# Designing a minibinder against fluoroacetyl-CoA thioesterase

The target, a bacterial fluoroacetyl-CoA thioesterase: MDLSRLHAGLQGSAELKVAPEHTAPSVGSGKIAVLATPVMINVIEAAALDACESLLPEGHQSLGTRLDVTHIAATPVGMTVTATARIIGVDGRKLFFRVEARDDKELIGEGTHERVIVNVERFDKRVAEKTKR

The starting binder, 71 residues long: EAMVELEYRDKRGNRLRFSLPADDSPERIMRRAKRKIERYRAINGGLDDEEAEEVLRMLREAAERAQRAMQ

Predicted starting complex, target first:
């Protein structure tokens, strides 16, 4: 498995224009109609994928294993959220990211994220084994 | 480090941005772009096939210009 193209410093980004379907009431995470935390986290993972997915060997993908992020500011419908992710370390099959999200006005969240690189065929076999008796 | 950069606004007014290392091969740049488009569609909706093809065309041209500038 050749991971030599993955190194600290690589960056990715992702954008979301907040719509009513992205708000806490719509996704079931609260009652106030602002960007839901799970949706902000979705954008953060997309940014991490943007940083690494095109550099993975054939037949491999990355899976999120840890998220440790704040969500400290509310974003209303109509604003754009931009997430960025930077690789800060590679350890075997594990990727470590520093992540943040900003809306049009301010930083709304930040923290760290971890992903593991897996061989898809082997991973699918392991998942299928969970459904066996 | 030299970057291939593009900002595209889809028909609904939503922003899609690219900032890709210019020293990657054009094929790698296009592969990353296609995957980013797929994620963008999943999260935001929109960006129809015509718009996606336009974005990819613009990125291909920018990547080719960047490659020539480095030779």
């Amino acid at each position: 498995m050749d991971l030599s193209r993955l190194h600290a410093g690589l960056q990715g980004s992702a954008e979301l224009k907040v719509a009513p379907e992205h708000t806490a009431p719509s996704v079931g995470s609260g009652k106030i109609a602002v960007l839901a935390t799970p949706v902000m986290i979705n954008v953060i993972e997309a940014a991490a994928l943007d940083a690494c997915e095109s550099l993975l060997p054939e037949g491999h993908q990355s899976l999120g294993t840890r998220l440790d992020v704040t969500h400290i500011a509310a974003t209303p419908v109509g604003m754009t959220v931009t997430a960025t992710a930077r690789i800060i370390g590679v350890d075997g099959r594990k990727l470590f990211f520093r992540v943040e999200a900003r809306d049009d006005k301010e930083l709304i969240g930040e923290g760290t994220h971890e992903r593991v690189i897996v061989n898809v065929e082997r991973f699918d076999k392991r998942v299928a084994e969970k459904t066996k008796r | 480090e030299a970057m291939v950069e593009l900002e595209y606004r889809d028909k609904r007014g939503n922003r899609l941005r690219f900032s890709l290392p210019a020293d990657d091969s054009p094929e790698r740049i296009m592969r990353r772009a296609k995957r980013k488009i797929e994620r963008y569609r999943a999260i935001n909706g929109g960006l129809d096939d015509e718009e996606a093809e336009e974005v990819l065309r613009m990125l291909r041209e920018a990547a080719e210009r960047a490659q020539r500038a480095m030779q």

The site includes a target strand running from Gln11 to Lys17 and a helical stretch bearing Asp50, Glu53 and Ser54. Toward one end, the target's Leu16, His22, Val39 and Asn42 form a partly hydrophobic patch, while its loops contribute Arg5 and Glu58. The binder meets this surface mainly with its first helix and second strand.

All structures and binding outcomes described here are computed, and none has been measured.

## 1. R28L and I43L

In the binder's first helix, Arg28 lies against the target's similarly charged Arg5, while Ile43 touches target Leu16 and hydrogen-bonds through its backbone to His22. What happens with R28L and I43L?

Predicted affinity rises, and both mutations are kept. The pose shifts, with Leu28 resting against target Glu58 and Leu43 adding target Asn42 and Val43 to its predecessor's contacts. Binder Glu1 and Arg17 gain salt bridges to target Arg5 and Asp50, respectively. Less charge repulsion and a better hydrophobic fit may both contribute.

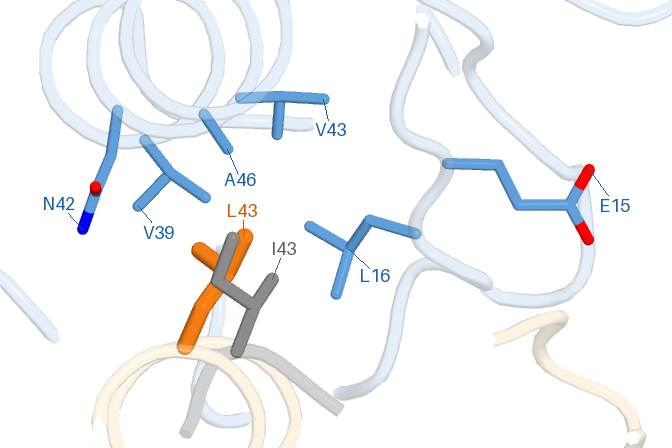
I43L among target Leu16, Val39, Asn42 and Val43, with the old side chain gray, the new one orange and the target's residues blue. The close-ups each come from a single predicted structure, whose polar contacts are dashed; a bond that most other predictions lack is treated as absent in the text.

## 2. E1M and D49A

Binder Glu1 forms a salt bridge with target Arg5, whereas Asp49, in the binder's second helix, has no steady target contact. How does the design fare with E1M and D49A?

The pair raises predicted affinity and is carried forward. Met1 lies against target Arg5 without the salt bridge, and Ala49 still has no steady partner. These contacts do not explain the gain.

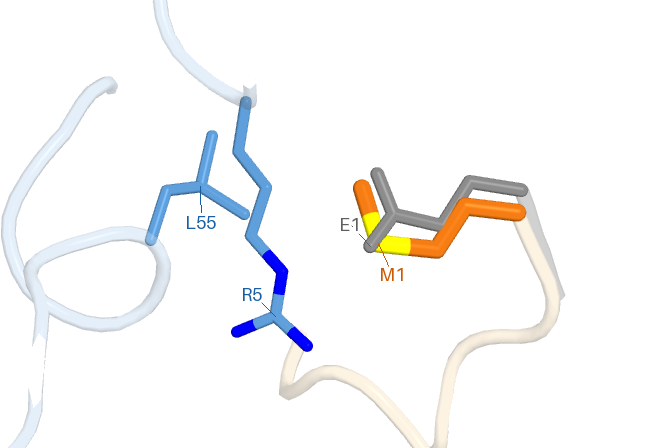
E1M beside target Arg5 and Leu55.

## 3. S19R and D23E

Ser19, on the binder's second strand, makes a backbone hydrogen bond to target Ser54, and the binder's loop residue Asp23 pairs with target Arg5. What do S19R and D23E bring?

They bring a rise in predicted affinity, making this the best design so far. Both earlier interactions survive. Arg19 adds a salt bridge to target Asp50 and hydrogen bonds to the backbone of target Gln11 and Asp50, while binder Arg17 gains a bond to target Ser13. Arginine's reach and charge plausibly suit this acidic spot, though Glu23 may also help.

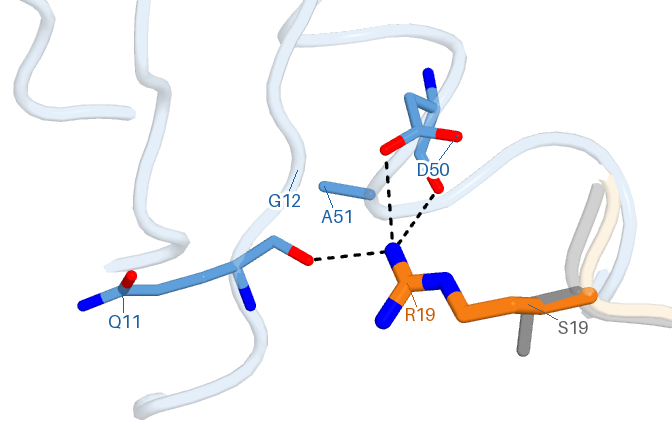
S19R with target Gln11, Gly12, Asp50 and Ala51.

## 4. L20S, K34R and E51T

The binder's strand residue Leu20 touches target Ser54, while its helical Lys34 and Glu51 make no lasting contact. What follows from L20S, K34R and E51T?

Predicted affinity rises, and all three join the best design so far. Ser20 only grazes target Ser54, and Arg34 and Thr51 remain outside the interface. Binder Arg15 trades a hydrogen bond with target Glu15 for one to the backbone of Ser13, and Leu43 exchanges packing against target Val43 for His22. The benefit may be indirect, and no single mutation can be credited.

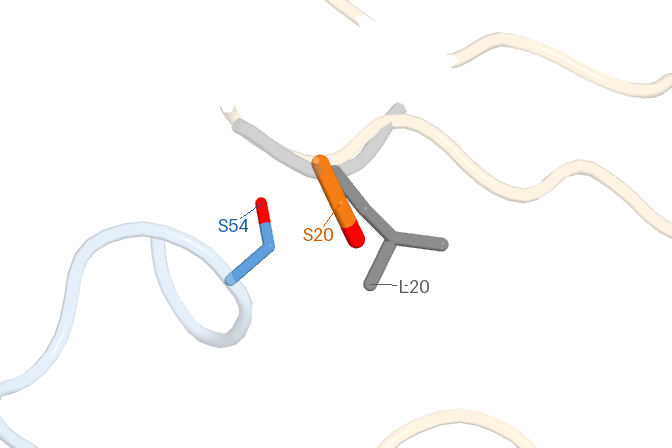
L20S next to target Ser54.

## 5. R32K and L43V

Arg32, in the binder's first helix, hydrogen-bonds to the backbone of target Ser54 and Leu56, and Leu43 nestles among target Leu16, His22, Val39 and Asn42. What is the effect of R32K and L43V?

Predicted affinity falls sharply, so the step 4 design stays. Lys32 preserves arginine's contacts, but Val43 keeps only target Leu16 and the backbone bond to His22. Valine is probably too short to fill the patch, although a cost from lysine cannot be excluded.

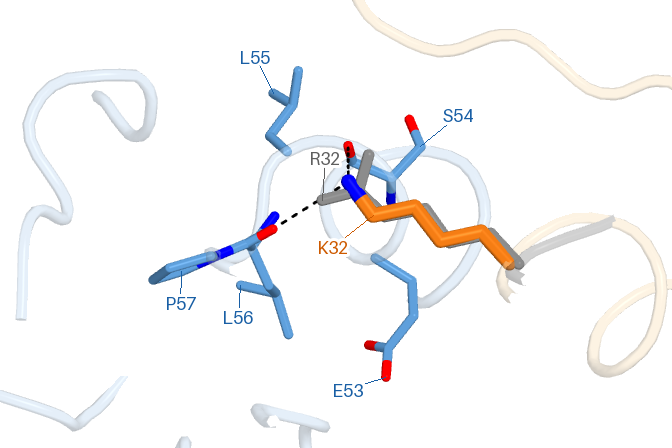
R32K near target Glu53, Ser54 and Leu56.

## 6. R15K and L43N

On the binder's second strand, Arg15 hydrogen-bonds to target Ser13 and leans on Glu15, while binder Leu43 occupies the patch around target Leu16. Where do R15K and L43N lead?

They lead to a large fall in predicted affinity and are dropped. Lys15 still touches target Glu15 but loses the Ser13 bonds, and Asn43 merely brushes target His22 and Asn42. Asparagine is close to leucine in size, which suggests that the patch also needs nonpolar character.

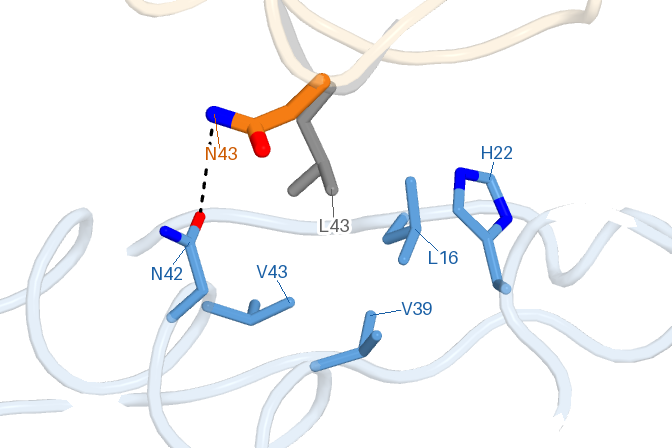
L43N amid target Leu16, His22, Val39 and Asn42.

## 7. P21W and R32Q

The binder's strand residue Pro21 sits against target Arg5, Ser54 and Leu55, and binder Arg32 bonds to the target backbone nearby. How do P21W and R32Q affect the design?

Predicted affinity falls steeply, and neither is kept. In a shifted pose, Trp21 touches target Leu10, and Gln32 bonds to target Ser54 without the former backbone bonds. New contacts appear elsewhere, but salt bridges to target Glu15 and Glu21 vanish. Tryptophan's bulk may displace the binder, and glutamine may lack the reach of arginine.

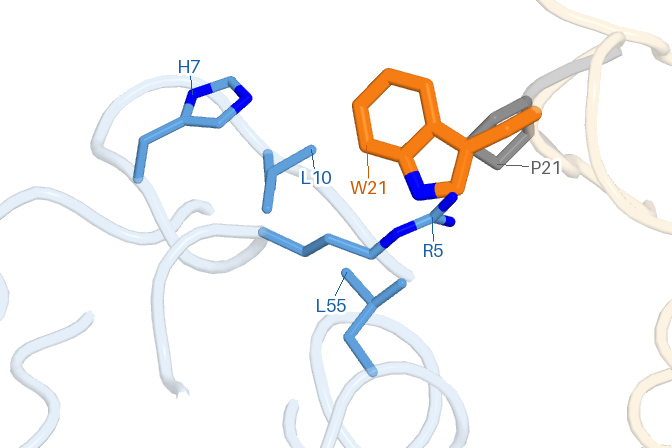
P21W with target Arg5, His7, Leu10 and Leu55, the old binder overlaid on the new pose.

## 8. R12A and N14R

The binder's loop residue Arg12 forms a salt bridge with target Glu21, and its strand residue Asn14 touches target Leu16 and bonds to the backbone of Lys17. What comes of R12A and N14R?

The result is a steep fall in predicted affinity, leaving the best design so far unchanged. Ala12 only skims target Lys17, and Arg14 finds no steady partner. Losing both polar anchors probably loosens this end of the interface.

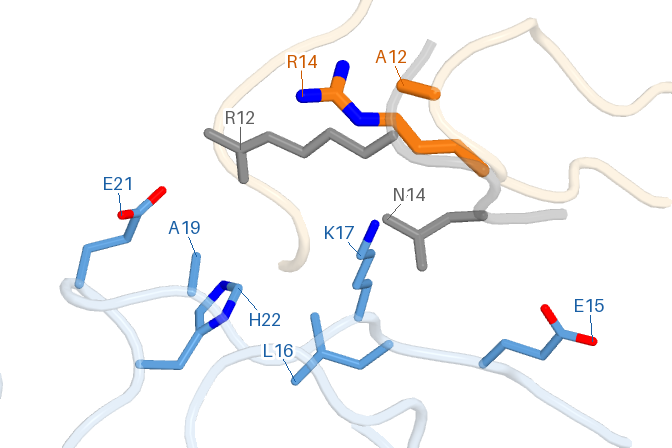
N14R and R12A near target Leu16, Lys17 and Glu21.

## 9. R12D and N14P

With binder Arg12 again paired to target Glu21, and Asn14 bonded to the backbone of target Lys17, what do R12D and N14P do?

Predicted affinity falls, and the pair is set aside. Asp12 loses the salt bridge, while Pro14 lies along target Glu15, Leu16 and Lys17 without the hydrogen bond. That packing may be why the loss is milder than in step 8.

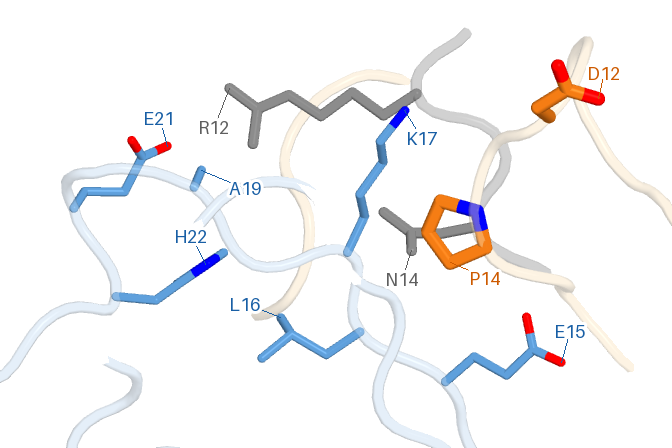
N14P and R12D near target Glu15, Leu16, Lys17 and Glu21.

## 10. S20Y and N44F

Binder Ser20 has only a glancing contact with target Ser54, as the binder's loop residue Asn44 does with target Leu16. What if S20Y and N44F put aromatic rings there?

Predicted affinity falls a long way, and both are discarded. Tyr20 settles against target Ser54 and Phe44 against target Leu16, but binder Leu43 loses its hold on target Leu16 and His22. The new bulk may crowd out a more valuable contact.

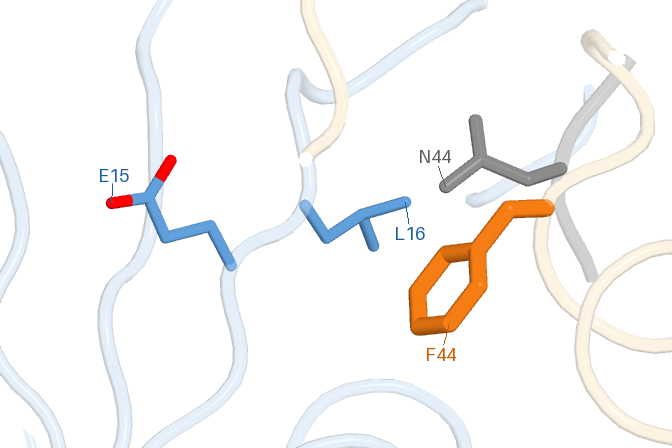
N44F beside target Glu15 and Leu16.

## 11. S20L and R32S

Binder Ser20 grazes target Ser54, and Arg32 bonds to the target backbone at Ser54 and Leu56. How does the design respond to S20L, which restores the starting residue, together with R32S?

It responds with a sharp fall in predicted affinity, so neither stays. Leu20 regains contact with target Ser54, but Ser32 scarcely reaches target Glu53. Serine seems too short to make the backbone bonds, though reversing part of step 4 may cost something too.

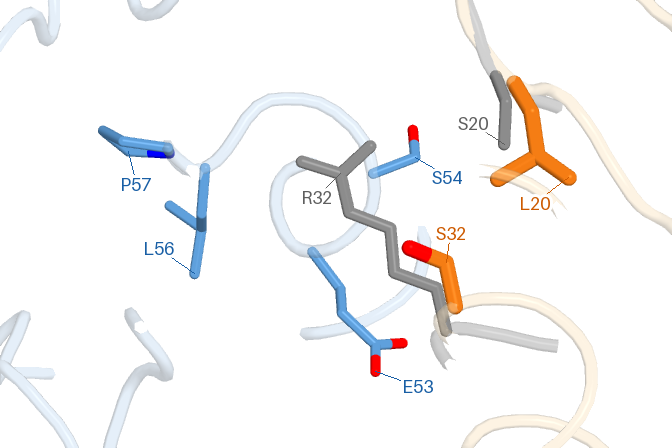
R32S and S20L with target Glu53, Ser54, Leu56 and Pro57.

## 12. R12E, S20A and L43F

Binder Arg12 pairs with target Glu21, Ser20 skims target Ser54, and Leu43 fills the patch by target Leu16. What happens under R12E, S20A and L43F?

Predicted affinity falls, and the step 4 design stands. Glu12 loses the salt bridge, and Ala20 remains marginal. Phe43 keeps most of leucine's contacts, apart from packing against target His22. The patch may tolerate a large hydrophobic residue better than a short or polar one, with the charge reversal explaining some of the loss.

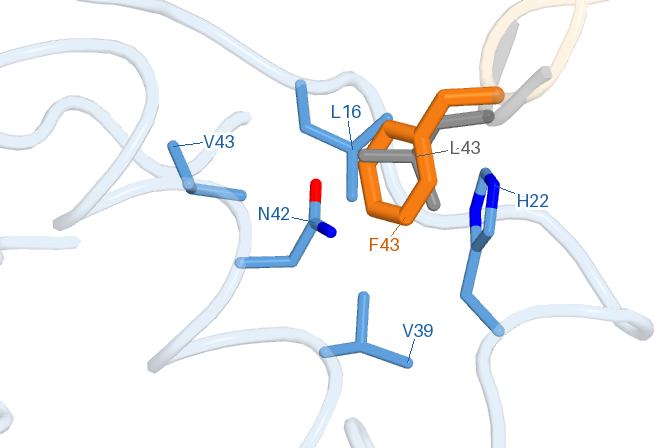
L43F among target Leu16, His22, Val39 and Asn42.

## 13. N14S and R19S

Along the binder's second strand, Asn14 engages target Leu16 and Lys17, and Arg19 engages target Gln11, Asp50 and Ser54. What is the outcome of N14S and R19S?

A large fall in predicted affinity rules the pair out. Ser14 hardly meets target Lys17, and Ser19 has no steady contact. Binder Arg15 also loses target Ser13, and Arg17 its salt bridge to target Asp50, suggesting that the strand's contacts support one another.

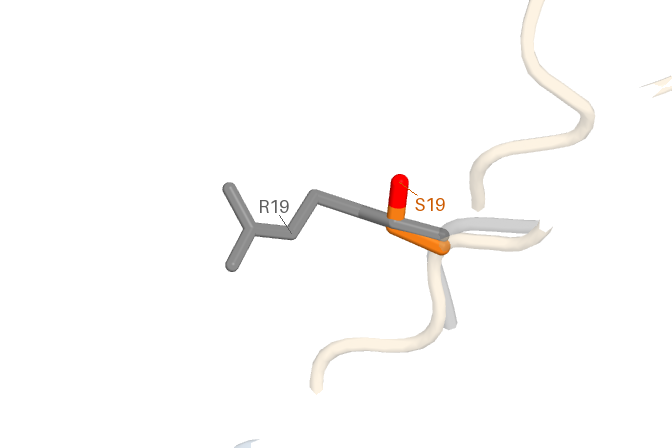
R19S, with the old binder superimposed on the new pose.

## 14. M1Q and R17Y

Binder Met1 lightly brushes target Arg5 and Leu55, while Arg17 bonds to target Ser13 and pairs with Asp50. What changes with M1Q and R17Y?

Predicted affinity falls, and the mutations are not retained. Gln1 has no steady contact, Tyr17 only grazes target Asp50, and binder Arg15 loses its bonds to target Ser13. Since Met1 touches so little, the missing charge and hydrogen bonds of Arg17 are the likelier cause.

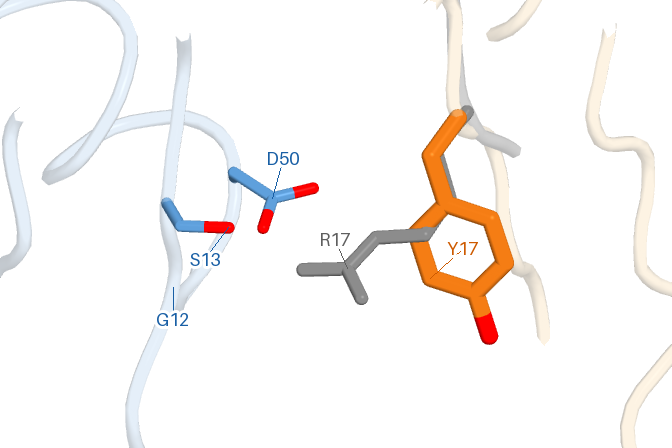
R17Y with target Gly12, Ser13 and Asp50.

## 15. R12P and L43E

Binder Arg12 supplies the salt bridge to target Glu21, and Leu43 the nonpolar contact with target Leu16 and Val39. How do R12P and L43E turn out?

Predicted affinity falls greatly, and both are rejected. The binder cannot be placed reliably, so its new contacts are unknown. Burying a charge in the patch would probably be costly, and proline could distort the loop.

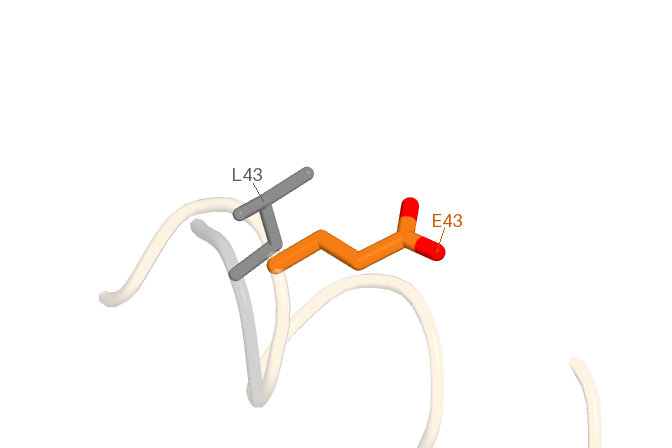
L43E, with the old binder laid over the new pose.

## 16. R19L and R35S

Binder Arg19 pairs with target Asp50 and bonds to the target backbone, while Arg35, in the binder's first helix, rests against target Gln61. What results from R19L and R35S?

The pair sends predicted affinity down sharply and is dropped. Leu19 keeps only its backbone bond to target Ser54, and Ser35 has no steady partner. Leucine cannot replace arginine's polar interactions, a likely cause that agrees with steps 3 and 13, though position 19 never changes alone.

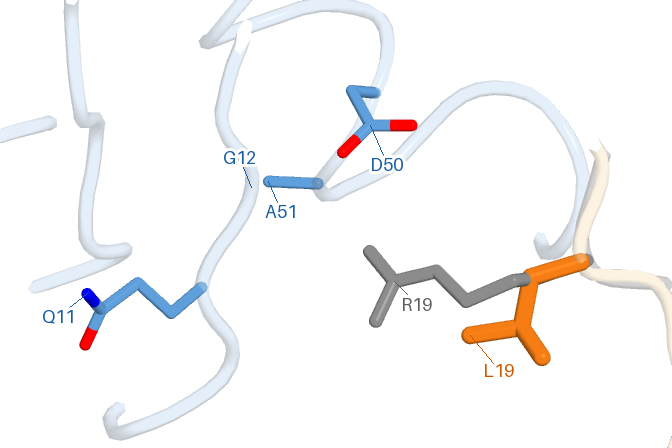
R19L with target Gln11, Gly12, Asp50 and Ala51.

## The final design

The best design overall comes from step 4 and carries E1M, S19R, L20S, D23E, R28L, K34R, I43L, D49A and E51T. Its predicted affinity is far above that of the start, and its interface is modelled with confidence.

Its sequence: MAMVELEYRDKRGNRLRFRSPAEDSPELIMRRARRKIERYRALNGGLDAETAEEVLRMLREAAERAQRAMQ

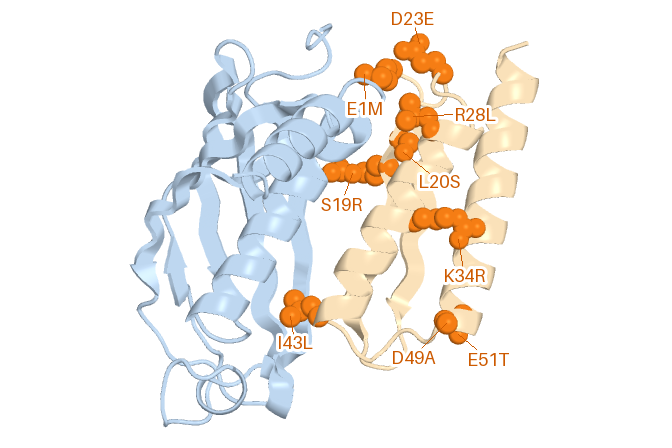
The whole final complex, with the target pale blue, the binder pale orange and side chains that differ from the start as orange spheres.

## What does this target want from a binder?

Every step combines mutations, so preferences at single positions are inferences. The predictions favor an arginine-rich binder strand, with Arg15 and Arg17 bonding to target Ser13, and Arg17 and Arg19 pairing with target Asp50. Binder Asn14 and Arg32 add hydrogen bonds to the target backbone. Around them, binder Arg9, Arg12, Arg31 and Lys36 meet acidic target residues, while binder Glu23 and Asp24 face target Arg5.

For packing, the predictions favor a medium-sized hydrophobic residue at binder position 43, where leucine fares best, along with a compact Pro21, an uncharged Leu28 and a small Ser20. They disfavor short, polar or charged residues at binder position 43, bulky rings at 20, 21 or 44, and replacements that remove the salt bridges or hydrogen bonds made from 12, 14, 15, 17, 19 and 32.